# Lessons from a minibinder for an echinoid C2 domain

The target was a C2 domain-containing protein from Euechinoidea, a group of sea urchins. Its site was a face of β-strands with a short helix at one edge, and the binder was a helical protein of 68 residues.

Target sequence: MITGNLGRLLISLAYLPSLERLSCVILRAKDVKCEKGTNVSSLETYVKVTLMCGVDKVKSRKTAIIRGTDNPVYTESLCFVVPMSYIDETSLVIQLTQHAQLKKDKILGQVILGPYIYTQGSAISHWGKMLARREAAKQWHNLYL

Starting binder: DPEARALANEAYQLALILHAGEEPNPKVERRFKRVMARYGDVIRRKGLTPDSEAMGVIFRLYRDYRSR

This is the structural model for those sequences.
Amino acid sequence: MITGNLGRLLISLAYLPSLERLSCVILRAKDVKCEKGTNVSSLETYVKVTLMCGVDKVKSRKTAIIRGTDNPVYTESLCFVVPMSYIDETSLVIQLTQHAQLKKDKILGQVILGPYIYTQGSAISHWGKMLARREAAKQWHNLYL
Amino acid sequence: DPEARALANEAYQLALILHAGEEPNPKVERRFKRVMARYGDVIRRKGLTPDSEAMGVIFRLYRDYRSR
């Protein structure tokens, strides 16, 4: 797998069945590639996480906007209610997004975490560790479009 | 109980942040301790049984954070 030139995102992933909580801690990003023509000093980014059930979008949550850096630190937990009976059909679409005031926000890069059918490579091993151990697992992910 | 469950979830999210972080985070740690105290108060006031699985996970996350 080619290391993406769109940056990397550090994510901790955890599932706690007794609370029915699927949790995604968005820690920080590194080497984010902003839209052509954007100065890093004016760059505004956030991370949007969308809970999917199969191919259907269920719910989205966003981090706060971090400004002025292509190495943003978010340190936010985004959590979703996911009953145990649905976890095998669940995935997270995680999108590093550039905020824009006068036009649509732009996805700078993304990664999908979930079962193999909805994700790729190293992301599926992260999902597997989360499910197998019921422990929080932290991993860097390359971002793609 | 919705109140106890909400506090347990808040404590869990804070513990996850502490555990995932690379540096001490006193602000989040203080919030975590306050939320845990409130959880205990609700359990005692309402005569509830604590969620032992959730509490076990939460305390393990916090202990791992503290041991660094």

All structures and outcomes here came from computation, not measurement, and real binding may differ. Each design was made from, and compared with, the running best, initially the starting binder.

## 1. R5V/N9V/D51Y

The R5V/N9V/D51Y variant, set against the starting binder, was a stronger predicted binder and became the running best. On helix 1, R5 had hydrogen-bonded to the backbone of target S18 and L19, but lay near the positive target R21. V5 gave up those bonds and may have relieved a repulsion. V9 traded a hydrogen bond to target R21 for packing on L19 and R21, while loop residue Y51 lost the aspartate's bond to target S18. No single substitution could be credited.

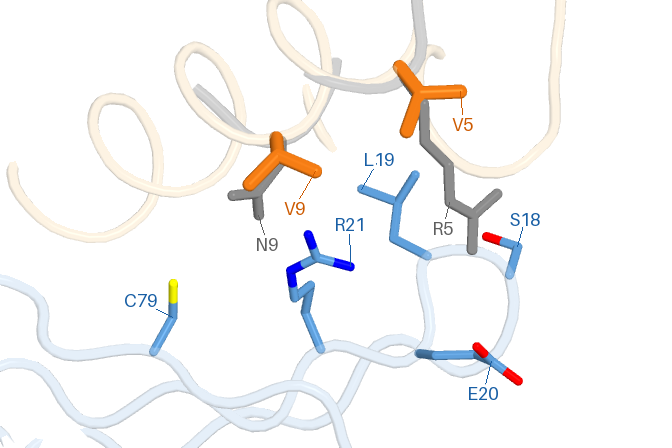
N9V and R5V near target S18, L19 and R21, with old side chains gray, new ones orange and target residues blue. Only one of the repeated predictions is pictured each time, with dashes for its possible hydrogen bonds; the description keeps to bonds found in a majority of the models.

## 2. A6S/V9N/Y51D

With A6S/V9N/Y51D, the binder likely ranked above the running best, and it was carried forward. Two substitutions were reversions: N9 packed on target R21, and D51 recovered its hydrogen bond to target S18. Binder E53 also regained its packing on target L16 and S18 and bonded to the S18 backbone. S6 made no lasting contact. Only R5V/A6S now differed from the start, so the earlier substitutions at 9 and 51 seemed dispensable.

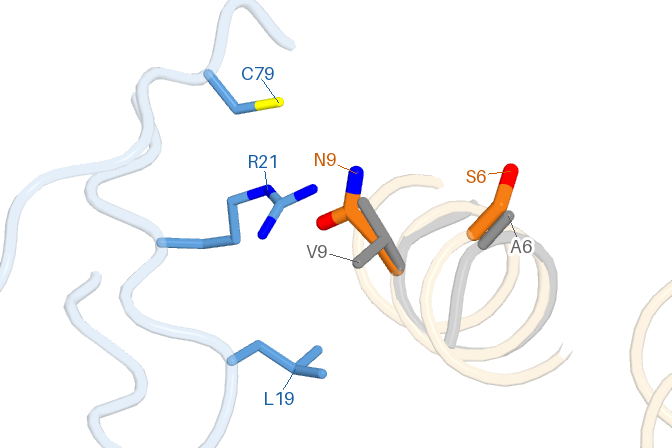
V9N and A6S, with target L19, R21 and C79.

## 3. Q13E

Checked computationally, Q13E looked like a downgrade. In helix 1, Q13 had hydrogen-bonded to target S23 and S77. E13 kept both bonds and added a salt bridge to target R21, but no longer packed on S77. On helix 3, E53 lost its bond to the target S18 backbone and V57 left target L16. The new charge pair may have shifted the binder at the expense of its other helix.

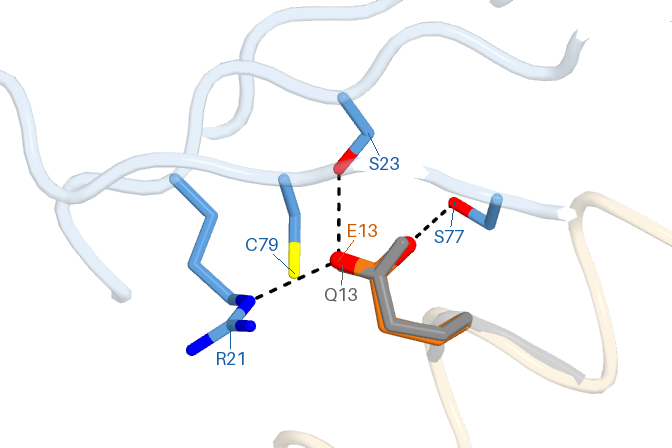
Q13E among target R21, S23, S77 and C79.

## 4. Y12V/Q13M/D51Q

Put simply, Y12V/Q13M/D51Q was predicted to make the binder stick far less tightly. No reliable pose emerged, so only the old contacts could be read. Valine lacked the ring with which Y12 had covered target L16 and L19, methionine was ill suited to Q13's hydrogen bonds, and D51's bond to target S18 was also at risk. Any of these could have mattered.

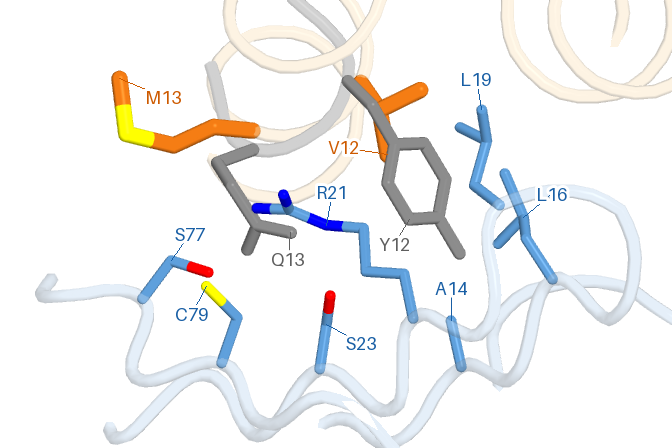
Y12V and Q13M, with target L16, L19, S23 and S77.

## 5. V5R/N9D/R63E

V5R/N9D/R63E gave a far worse binder in the prediction. V5 had only grazed target L19. R5 packed there and bonded to its backbone, but again placed a positive charge near target R21. D9 added a salt bridge to R21, and position 63 on helix 3 had no stable contact before or after. Repulsion from R5 would fit design 1, although it was not tested alone.

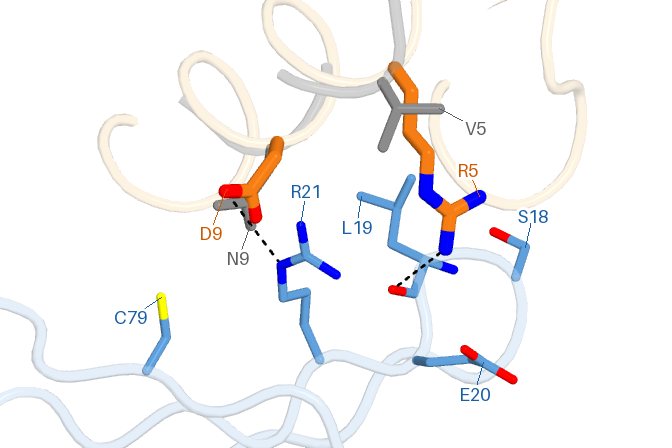
V5R and N9D beside target S18, L19 and R21.

## 6. A20V

The A20V variant probably bound far less strongly. Late in helix 1, A20 rested on target V25 and L27 and made a backbone hydrogen bond to target K138. Valine kept all this and also reached target S12, but binder E53 lost its bond to the target S18 backbone. The branched side chain may have been too bulky for this close approach, and it also favors helices less than alanine does.

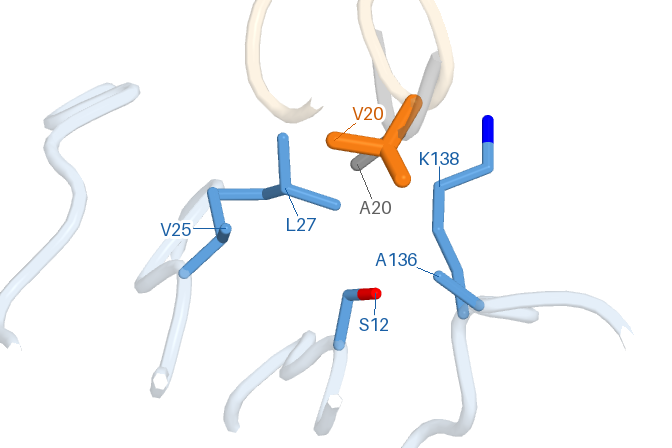
A20V against target S12, V25, L27 and K138.

## 7. H19E

The H19E variant, set against the running best, was a stronger predicted binder and replaced it. Both histidine and glutamate at this helix 1 position merely brushed target A136, and the only gain was binder A8 packing on target L19. These contacts did not clearly explain the result. A negative charge may have suited the neighborhood of target K138, although no salt bridge appeared.

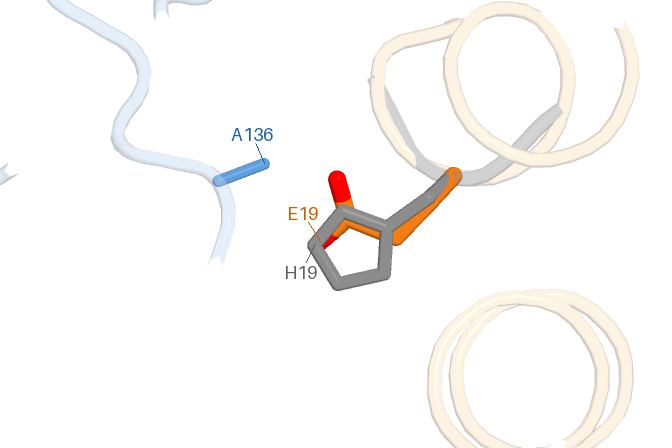
H19E next to target A136.

## 8. E19W

With E19W, the binder likely ranked below the running best. Tryptophan turned a glancing contact into packing on target A136, A137 and K138. That extra surface apparently did not make up for losing the charge or accommodating a large ring.

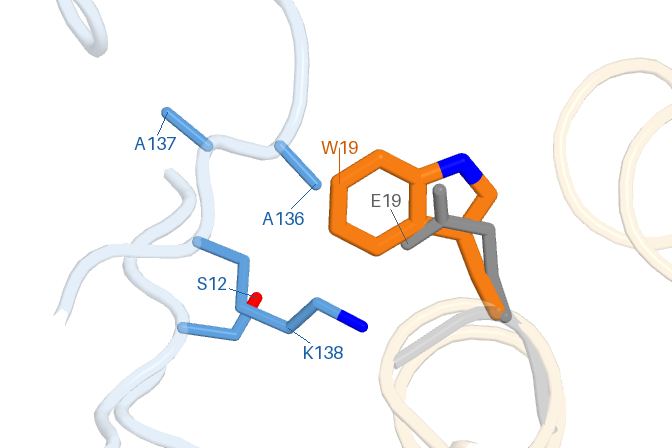
E19W with target A136, A137 and K138.

## 9. G21W

In silico, G21W looked like a downgrade. G21, in the loop after helix 1, had only skimmed target L27 and K138. Tryptophan packed on target L27, R28 and V73, but neighboring A20 lost target V25. Glycine allows backbone angles that other residues resist, so replacing it may have distorted the end of the helix.

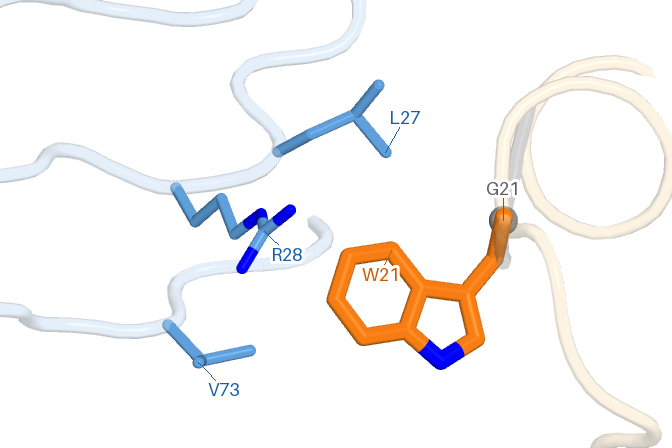
G21W with target L27, R28 and V73.

## 10. N9L/L16E/E53L

N9L/L16E/E53L was expected to loosen the binder's hold greatly, and the modelled pose changed. L9 packed on target A14 and L16 instead of R21. Binder L16 had rested on target A14, whereas E16 bonded to target S12 and packed on K138. L53 lost all of the glutamate's contacts. Putting a charge at a nonpolar contact while removing polar bonds elsewhere plausibly unseated the binder.

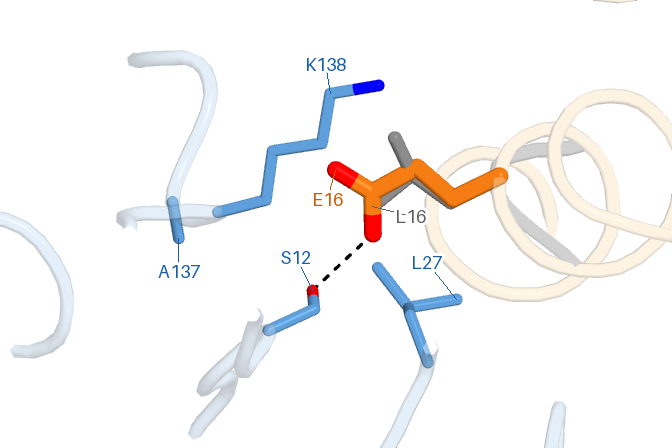
L16E near target S12 and K138, with the old binder laid onto the new pose.

## 11. Q13E

Q13E, now alongside E19, gave a far worse predicted binder. As in design 3, glutamate formed a salt bridge with target R21, while E53 lost its backbone bond to target S18 and V57 lost target L16. Binder A8 also left target L19. The repeat strengthened the case for a neutral amide here.

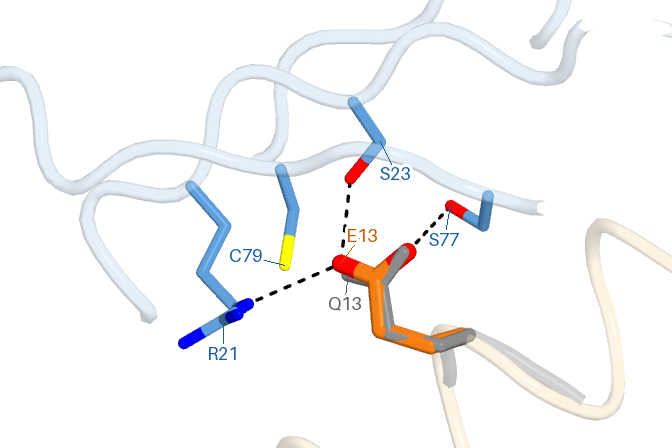
Q13E with target R21, S23, S77 and C79.

## 12. E53M

The E53M variant probably bound far less strongly. E53 had packed on target L16 and S18 and hydrogen-bonded to both the side chain and backbone of S18. Methionine kept the packing and extended it to target P17, but made neither bond, and binder A8 lost target L19. This single substitution suggested that the carboxylate mattered more than added nonpolar contact.

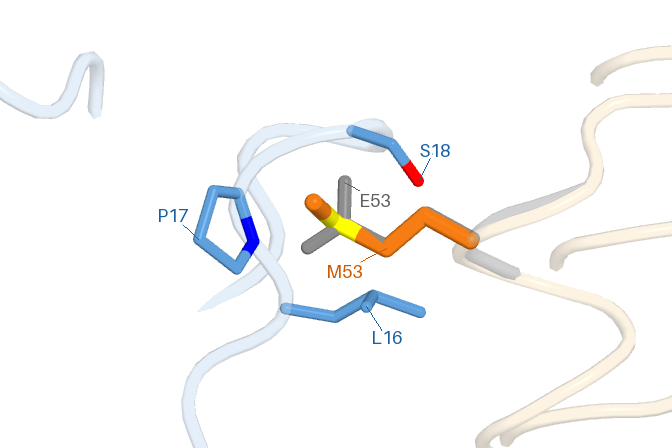
E53M against target L16, P17 and S18.

## 13. V5I/Q13N/L16F

The V5I/Q13N/L16F variant was a far weaker predicted binder than the running best, with no trustworthy pose. The shorter asparagine may have failed to reach target S23 and S77, and phenylalanine may have crowded target A14. Isoleucine replaced a valine at the fringe of the interface. Their effects could not be separated.

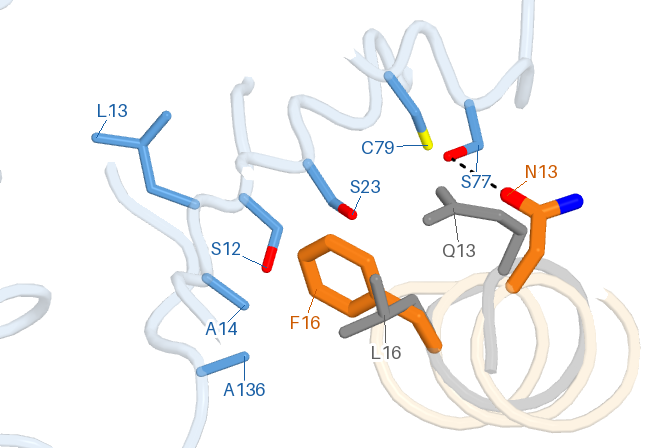
L16F and Q13N, with target A14, S23 and S77.

## 14. E22F/D51E/E53R

With E22F/D51E/E53R, the binder likely ranked far below the running best. Loop residue E22 had formed a salt bridge with target R28, which F22 exchanged for packing on target L10. E51 and R53 hardly reached target S18, losing the hydrogen bonds of D51 and E53. Polar anchors thus disappeared at both ends of the site, a plausible joint cause.

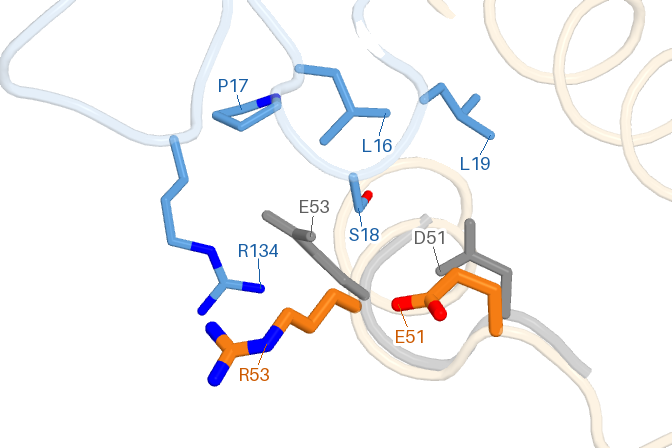
E53R and D51E near target L16, S18 and R134.

## 15. N9E/G21A/N25H

By computation, N9E/G21A/N25H looked like a large downgrade. E9 kept the packing on target R21 and added a salt bridge, while binder A8 lost target L19. In the loop, A21 only brushed target L27, and H25 grazed target T75 as asparagine had. The contacts left the size of the drop unexplained, though losing the glycine may have contributed.

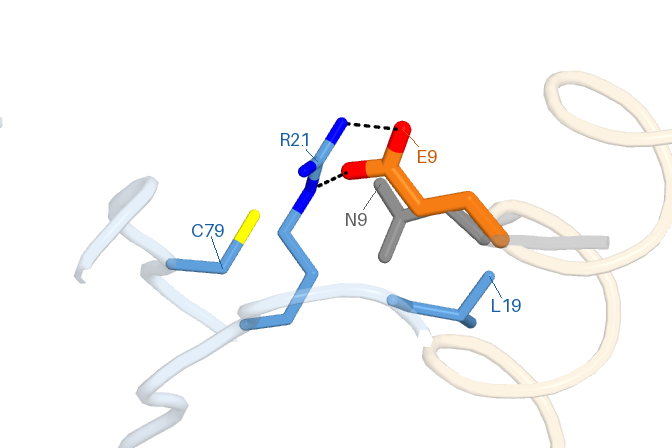
N9E beside target L19, R21 and C79.

## 16. L16P/E19R/A54V

L16P/E19R/A54V was predicted to make the binder stick far less tightly, and no dependable pose was found. Proline probably disrupted helix 1 where leucine had met target A14. Arginine reversed the charge at position 19, and valine added bulk where A54 of helix 3 had rested on target L19. None was tested alone.

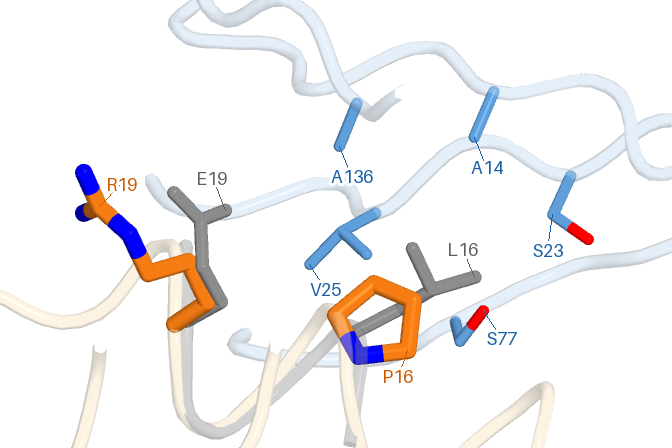
L16P and E19R near target A14 and A136, with the variant laid onto the earlier design's pose.

## What the predictions favored

The overall best was design 7, which carried R5V/A6S/H19E. It was predicted to bind far better than the start, with a confidently modelled interface.

Final binder: DPEAVSLANEAYQLALILEAGEEPNPKVERRFKRVMARYGDVIRRKGLTPDSEAMGVIFRLYRDYRSR

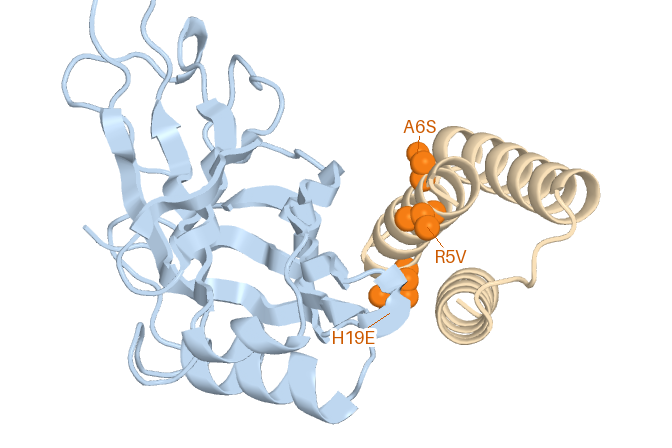
The whole final complex, with the target pale blue, the binder pale orange and side chains that differ from the start as orange spheres.

The predictions favored keeping the central contacts and adjusting their margins. Binder A8, Y12, A54 and V57 covered target L16 and L19, while binder L16 and I17 rested on target A14 and S77. Single substitutions gave the clearest preferences: neutral glutamine at 13 for target S23 and S77, small alanine at 20 over target V25 and L27, and glutamate at 53 for target S18. Glutamate also did best at 19, and glycine at 21.

Support was less direct for valine over arginine at 5, asparagine at 9, D51 on target S18 and E22 paired with target R28. Binder R60 also formed a salt bridge with target E135, but was never varied.

The predictions argued against extra bulk at positions 19 to 21 and against trading the hydrogen bonds to target S18 for nonpolar packing. They also discouraged acids at 9 or 13, since every design that formed a salt bridge to target R21 fared worse.